The binder covers the exposed edge of a β-sheet on a thioesterase from Portibacter, together with a hydrophobic patch on one side and a more polar stretch of helix and loop on the other. The target chain may be a single domain of the enzyme.

Target sequence: MAFEKNFQVRWSEIDLNMHLTSSAYVKYITDTRMSFFVDNGFGLDEMAKHQLGPIVLWEKSYYFKEVHPDQKFTVKITNAGESENGGMMRLEQRIYNEKGENCFLAYTLIAFLDLRLRKMIAPPEALAKVLASLPKSENYKIIPKEELRDADARPM

Starting minibinder, 85 residues: GKRRVDLAGDVFEVDPKDVSELSIVYGIDDDGRYASLVVKTKSGEEFTATVPANFDSLFDIGDNSPEVQALLDLLDALFEIMLNS

In silico complex, binder last:
């Protein structure tokens, strides 16, 4: 079942044009990722027990539609892919307004560090089960090694 | 008409009404962590502006450098014009 969290726009997050600021979209998808791990029993205390640091290797976000004052909105997370060795995962997050329109889309490639060794490791079995609870997005794939570093290449 | 956009010394000209996609990329390359604003036009042109960034964990992407905040402020300005065109 897809993980989702509902929010209401805060007045402090509205720019002078009466819309949610672009930085707020990024903050809400970040907060939703945290809520997903906490709600599934793998919050900060559990990560600390495993000496795990979840890191972002890259994130690409697309801005489609505004979110207006006094609107509620929903952030959803789905599994958009895995590396061949199972050590990295691509998340898809979408923000929907009250009309059900997709206002924002993000793809995030994450990895897990062993904080003592400072090395990437596969998620421990309990965390892997939490991640596997996410349904696959339509564009889910096993991500080839050559695409892991070049997830929309640095523009220049 | 086209607008002149100056971000961290990078200057490009785009008509905000011609914008078809706005995106921001946070990434890591040989020079370190970066954030890039990517603007695509309806005619298929693509413009970028890139600044240093300092993200490292899944839970702190939203808190970033003054350079990234300036990039996000620019995104807000373009997004508003795009939405009203």

All structures and binding outcomes here are computer predictions, and none has been measured.

In the starting design, binder Leu22, Ile24 and Tyr26, in the third strand, form backbone hydrogen bonds with target Tyr63, Ser61 and Glu59. A binder loop places Phe59 against target Met34, Leu44, Met47 and Pro54, and the binder helix runs past target Ser22 and Tyr63. Mutations always refer to the binder. Each variant is built on and compared with the incumbent, the best design so far, and its mutations are kept only if it becomes the new incumbent.

Predicted affinity after L75F and D76Q is greatly reduced. In the binder helix, Leu75 rests against target Ser22 and Tyr63, while Asp76 hydrogen-bonds to both the side chain and backbone of target Ser22. The variant cannot be placed reliably on the target. Glutamine would remove a like charge near target Asp15, but two longer side chains may not fit this close approach.

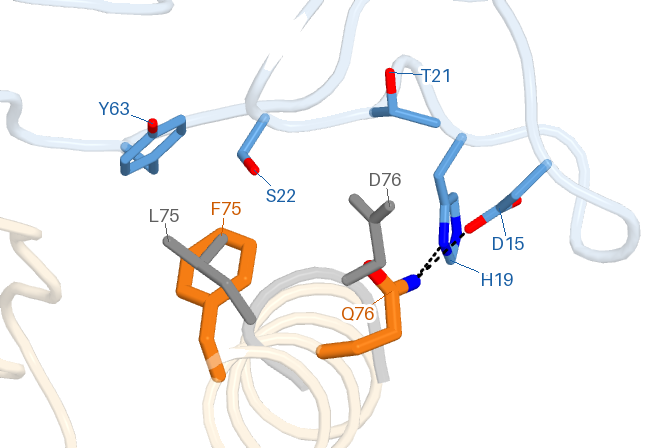
Binder mutations L75F and D76Q near target Asp15, Ser22 and Tyr63, with old side chains in gray, new ones in orange and target residues in blue. Throughout, dashed lines are the polar contacts of just the one model drawn; the text goes by what most predictions agree on, which may be fewer bonds.

As for S23E with L75F, the binder is predicted to bind far worse. Binder Ser23 lies against target Tyr62 in the paired strand, and glutamate adds length and charge there. Again no dependable complex emerges. The recurrence of L75F casts suspicion on the ring, although it is never tested alone.

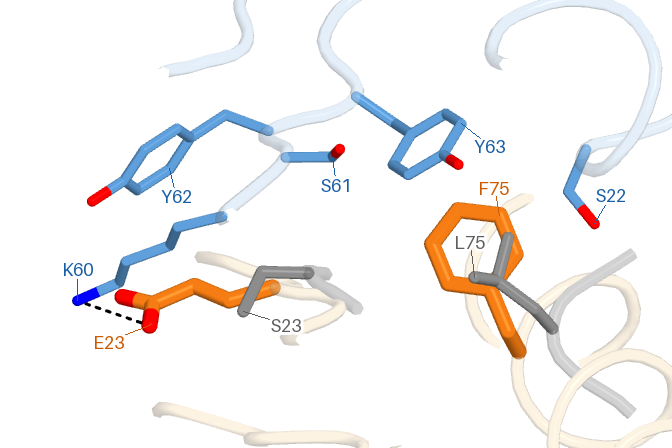
S23E and L75F beside target Ser22, Lys60, Tyr62 and Tyr63.

The binder carrying L58F and D60E roughly matches the incumbent in modelled binding. Loop residue Leu58 only grazes target Pro54 and Ile55, whereas phenylalanine reaches target Gly53 and Leu115. Binder Glu60 meets target Thr30 more fully than the shorter aspartate does. Binder Ile28 meanwhile loses target Leu57, which may offset these gains, and the starting design remains the incumbent.

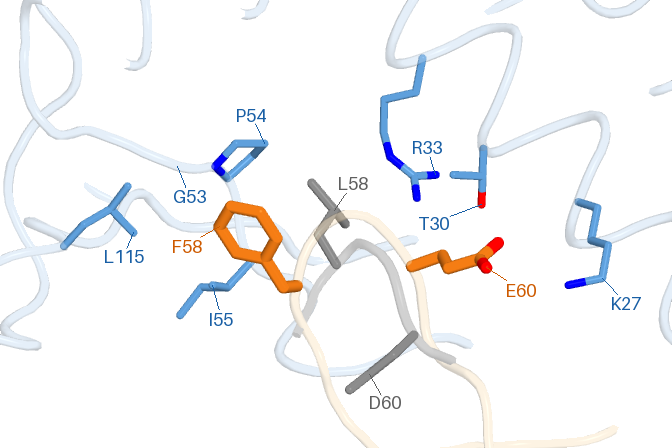
L58F and D60E near target Thr30, Gly53, Pro54 and Leu115, with the old binder laid onto the new pose.

With L75G and F79Y, binding is expected to decrease sharply. Glycine removes the side chain that covers target Ser22 and Tyr63, and it tends to destabilize helices. Tyrosine adds a hydroxyl where binder Phe79 nestles among target Tyr25, Tyr63, Phe64 and Lys65. Either could explain why the binding mode becomes uncertain.

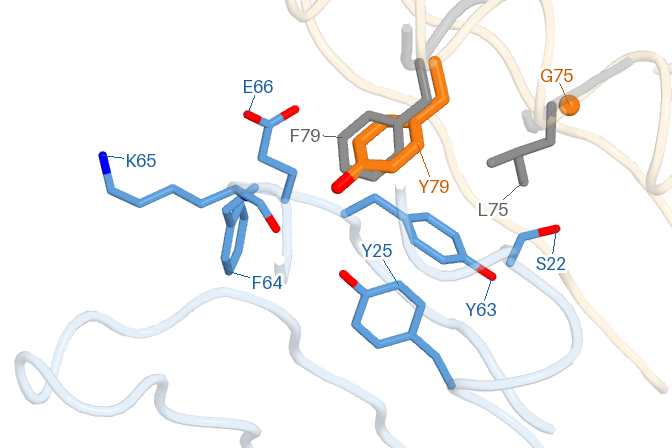
L75G and F79Y among target Ser22, Tyr25, Tyr63, Phe64 and Lys65.

Computed affinity after S36W and M82N is much lower. Binder Ser36, in the fourth strand, touches target Pro155, and helix residue Met82 just brushes target Tyr63 and Phe64. The variant has no trustworthy placement. Such light contacts hardly explain the loss, so the cause may lie within the binder, with tryptophan crowding its sheet or asparagine weakening its helix.

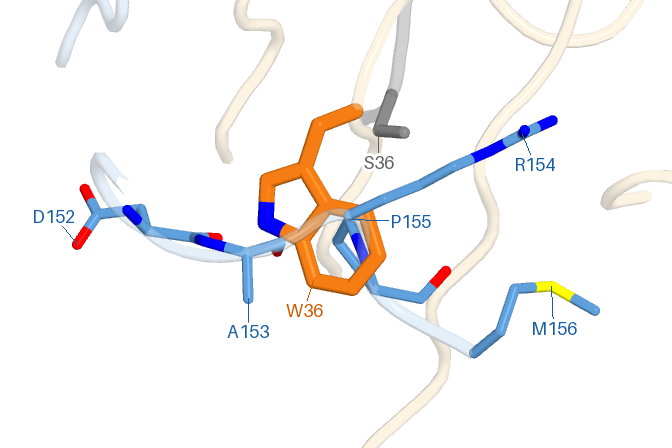
S36W near target Arg154 and Pro155, with the variant laid onto the earlier design's pose.

As for V38I with D76S, modelled binding ends up far worse, and the binder's position is again unresolved. Binder Val38, in the fourth strand, makes only glancing contact with target Pro155. Serine at position 76 is shorter than aspartate and may be unable to reproduce its hydrogen bonds to target Ser22, though the extra bulk of Ile38 could also contribute.

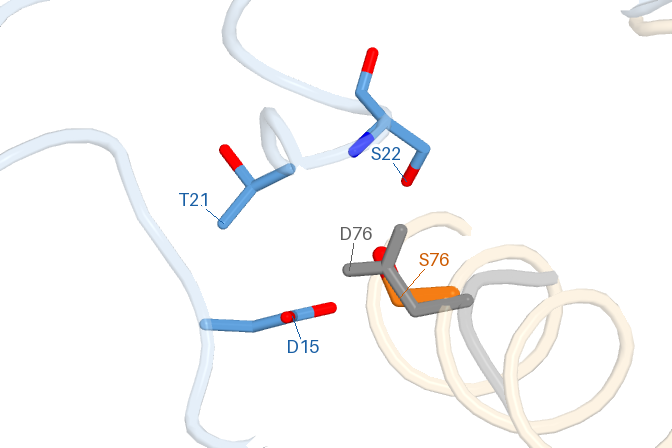
D76S near target Asp15, Thr21 and Ser22, with the variant laid onto the earlier design's pose.

The variant carrying L72Y and E80R outperforms the incumbent in predicted binding. Helix residue Leu72 scarcely reaches target Ser22 and Ser23, but tyrosine lies against both and extends to target Val26, a mixed surface suited to a ring with a polar tip. Binder Arg80 keeps the contact with target Asn17 and trades a hydrogen bond to target His19 for a salt bridge with target Asp15. Either mutation could supply the gain, and both pass into the new incumbent.

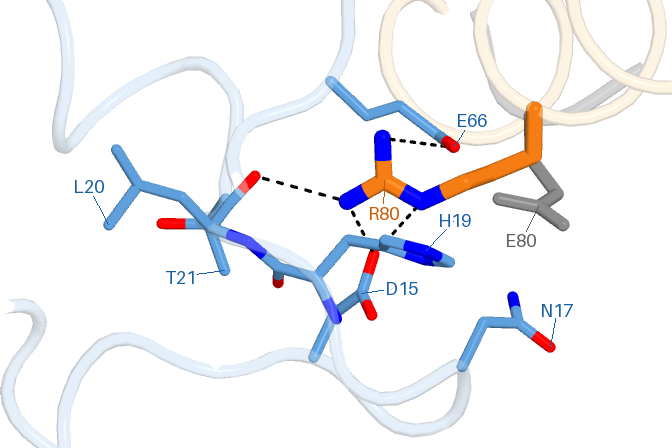
E80R beside target Asp15, Asn17 and His19.

Once F59Y and R80E are introduced, binding is expected to increase. Binder Tyr59 retains target Met34 and Leu44 but gives up Met47. The restored Glu80 regains its hydrogen bond to target His19 at the cost of the salt bridge, which is evidently dispensable. Binder Asp29 and Tyr34 also let go of target Arg154, so these contacts do not readily explain the improvement. This variant becomes the incumbent. In it, binder Leu58 sits against target Phe37, Pro54 and Ile110, and its backbone hydrogen-bonds to target Arg33.

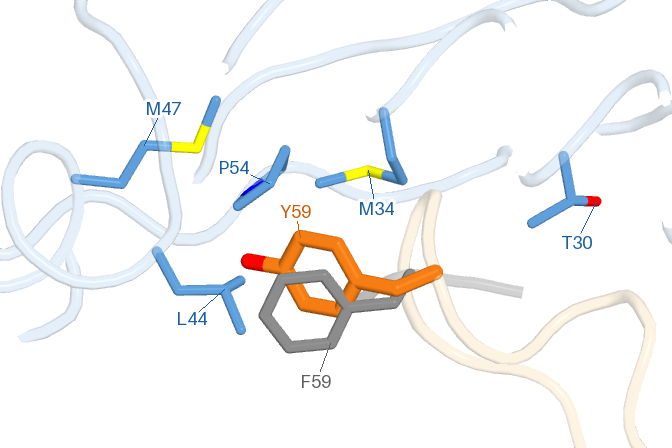
F59Y facing target Met34, Leu44, Met47 and Pro54.

Predicted affinity after L22F and S23A is reduced. Binder Phe22 preserves the backbone bond to target Tyr63, and Ala23 touches target Lys60 as well as Tyr62. Further away, binder Asp56 loses its backbone pairing with target Val56, and binder Leu58 its bond to target Arg33. The strand mutations may shift the binder enough to unseat its loop, despite a new salt bridge from binder Glu21 to target Lys60.

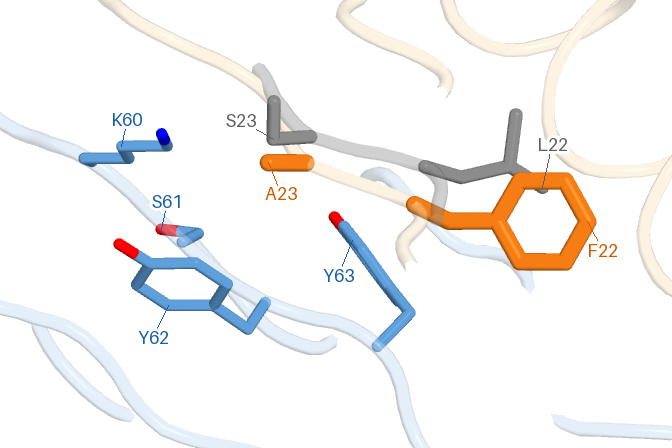
L22F and S23A along target Lys60, Ser61, Tyr62 and Tyr63.

As for G27L with L58P, the binder is computed to bind much worse. Strand position 27 stays marginal to the interface as leucine. Binder Pro58 touches only target Ile55, abandoning Phe37, Pro54, Ile110 and the hydrogen bond to Arg33. Proline has no amide hydrogen and restricts the backbone, so it plausibly distorts the loop, and binder Phe55 and Asp56 both lose target Val56.

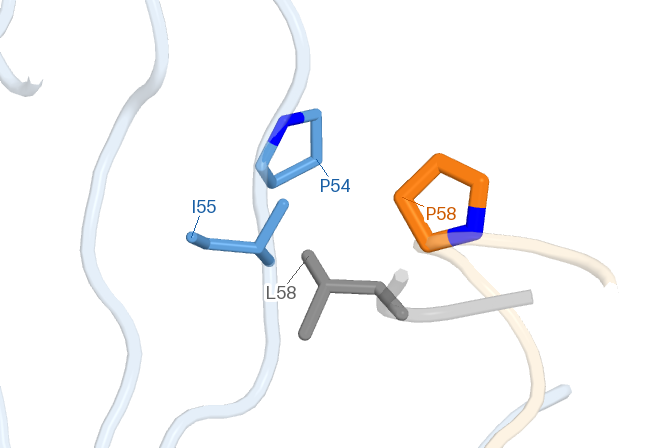
L58P near target Pro54 and Ile55, with the old binder laid onto the new pose.

The binder carrying S57R and M82I is about equal to the incumbent in predicted binding and does not replace it. Binder Ser57 skims target Pro54 through Val56, and Met82 skims target Tyr63. Neither replacement makes a lasting contact, consistent with both positions being peripheral. Elsewhere, binder Glu21 gains a salt bridge to target Lys60 while binder Glu80 loses its bond to target His19.

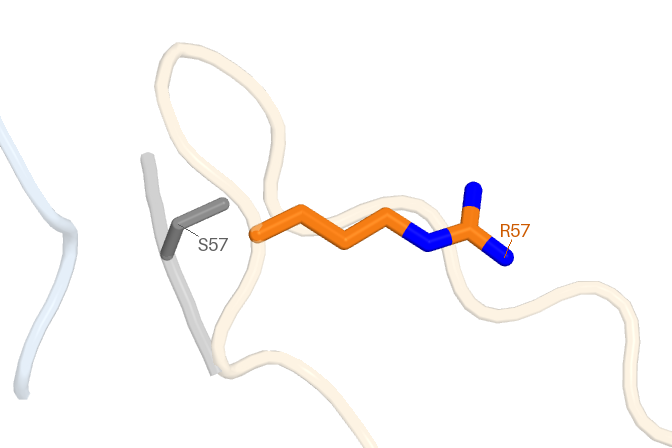
S57R, with the old binder laid onto the new pose and no target residue close enough to be drawn.

With S23H and Y59Q, binding is expected to fall steeply. Binder His23 still touches target Tyr62, but Gln59 makes no persistent contact where tyrosine meets target Met34 and Leu44. A flexible polar amide is probably a poor match for this hydrophobic patch. The loop loosens more widely too, with binder Leu58 losing target Arg33 and Phe37, and binder Asp56 losing target Val56.

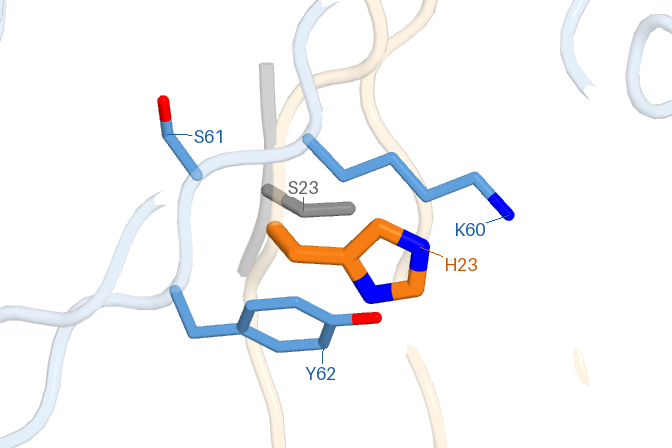
S23H beside target Lys60, Ser61 and Tyr62.

Modelled affinity after L75D and D76N is greatly reduced, and no convincing complex forms. Aspartate puts a charge where binder Leu75 covers target Ser22 and Tyr63, and burying it would be costly. Asparagine keeps the size of binder Asp76 but turns one hydrogen-bond acceptor into a donor, which may upset the bonds to target Ser22.

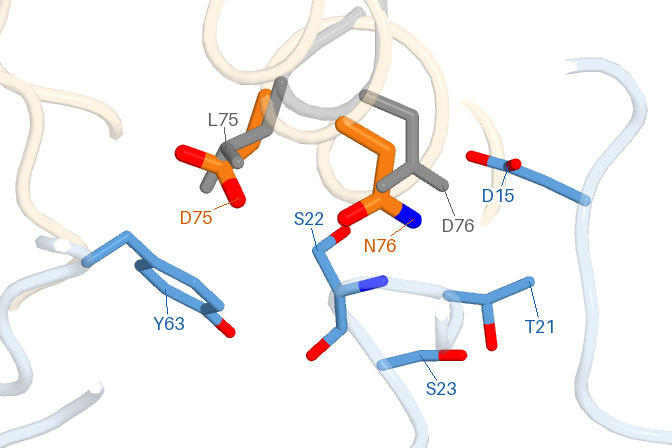
L75D and D76N near target Asp15, Ser22 and Tyr63, with the variant laid onto the earlier design's pose.

As for L22Y with L58Y, predicted binding ends up far worse. Binder Tyr22 keeps the backbone bond to target Tyr63. Binder Tyr58 leaves the site lined by target Phe37, Pro54 and Ile110 for Ile55, Leu113 and Leu115, and hydrogen-bonds to target Arg118. Binder Asp56 loses target Val56, and binder Tyr59 loses target Leu44. Like the earlier phenylalanine at position 58, the ring settles near target Leu115, suggesting that it is too large for the site leucine occupies in the incumbent.

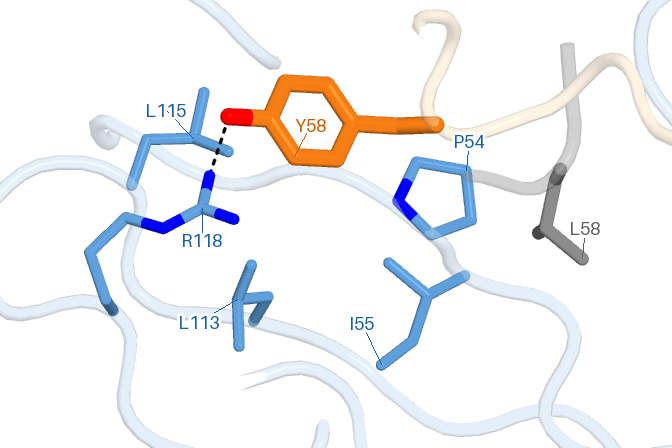
L58Y near target Ile55, Leu113, Leu115 and Arg118, with the old binder laid onto the new pose.

The variant carrying L58I and Y59F surpasses the incumbent in computed binding and takes its place. Binder Ile58 keeps leucine's contacts, adds packing against target Arg33 and Val56, and forms a backbone hydrogen bond with target Pro54. Binder Phe59 reaches target Phe37, Met47 and Pro54 in addition to Met34 and Leu44. The β-branched side chain and the ring without its hydroxyl appear to fill the patch more closely, though their contributions are not separated.

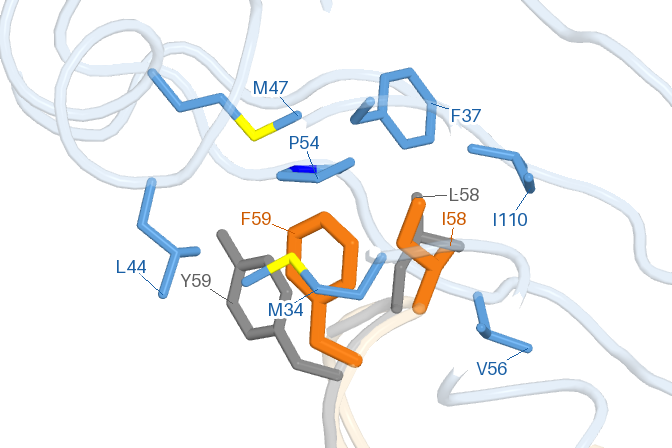
L58I and Y59F against target Met34, Phe37, Leu44, Met47, Pro54, Val56 and Ile110.

Once I58D and F79L are made, binding is expected to decrease. Binder Asp58 forms a salt bridge with target Arg33 and keeps the backbone bond to Pro54, but the hydrophobic packing of isoleucine is gone, and binder Phe59 loses target Phe37 and Met47. In the helix, Leu79 touches only target Glu66, whereas phenylalanine covers Tyr63, Phe64 and Lys65. The salt bridge apparently cannot repay these combined losses.

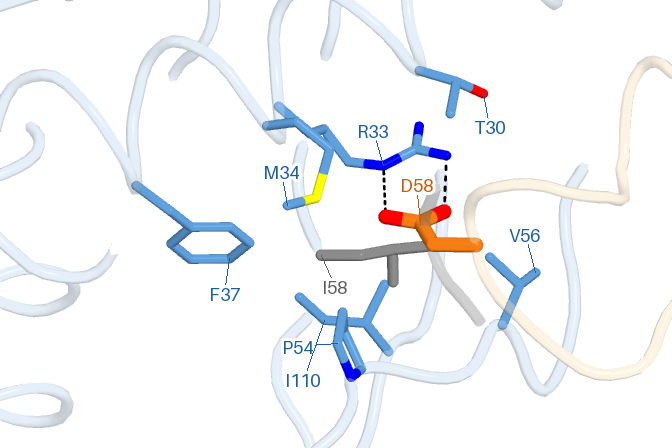
I58D near target Arg33, Phe37, Pro54, Val56 and Ile110.

The best design overall is the incumbent produced by L58I and Y59F. Because positions 59 and 80 have reverted, it differs from the start only by L58I and L72Y. It is predicted to bind far better than the starting design, with a confidently modelled interface.

Final sequence: GKRRVDLAGDVFEVDPKDVSELSIVYGIDDDGRYASLVVKTKSGEEFTATVPANFDSIFDIGDNSPEVQALYDLLDALFEIMLNS

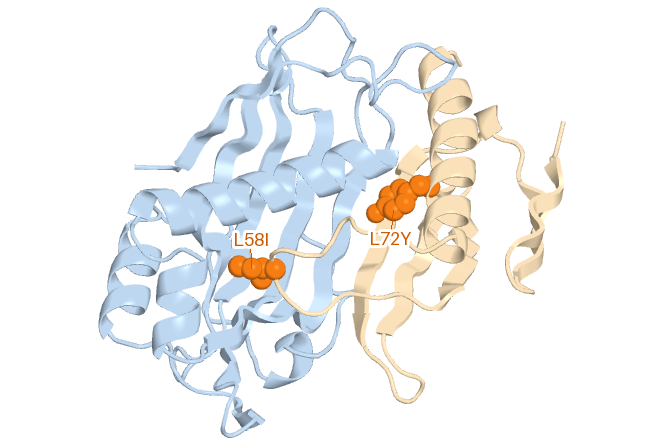
The final complex, with the target in pale blue, the binder in pale orange and side chains that differ from the start as orange spheres.

The predictions favor a binder that pairs its backbone with the target strand from Glu59 to Tyr63, through binder positions 22, 24 and 26, and anchors itself on both sides. In the loop, they favor a branched aliphatic residue at 58, preferably isoleucine, against target Phe37, Pro54, Val56 and Ile110. Position 59 suits an aromatic ring against target Met34 and Leu44, with phenylalanine giving the widest coverage. The backbone bond between binder Asp56 and target Val56 is worth preserving, since its loss repeatedly accompanies weaker predicted binding.

In the helix, the favored residues are Tyr72 over target Ser22, Ser23 and Val26, Leu75 and Phe79 against target Tyr63, and Asp76 bonded to target Ser22 despite the nearby target Asp15. Glu80 serves beside target His19, with no need for a salt bridge. Because mutations come in pairs, the cautions are inferences: the predictions argue against replacing binder Leu75, Asp76 or Phe79, against rings at 22 or changes to Ser23, against proline, aspartate or tyrosine at 58, and against glutamine at 59.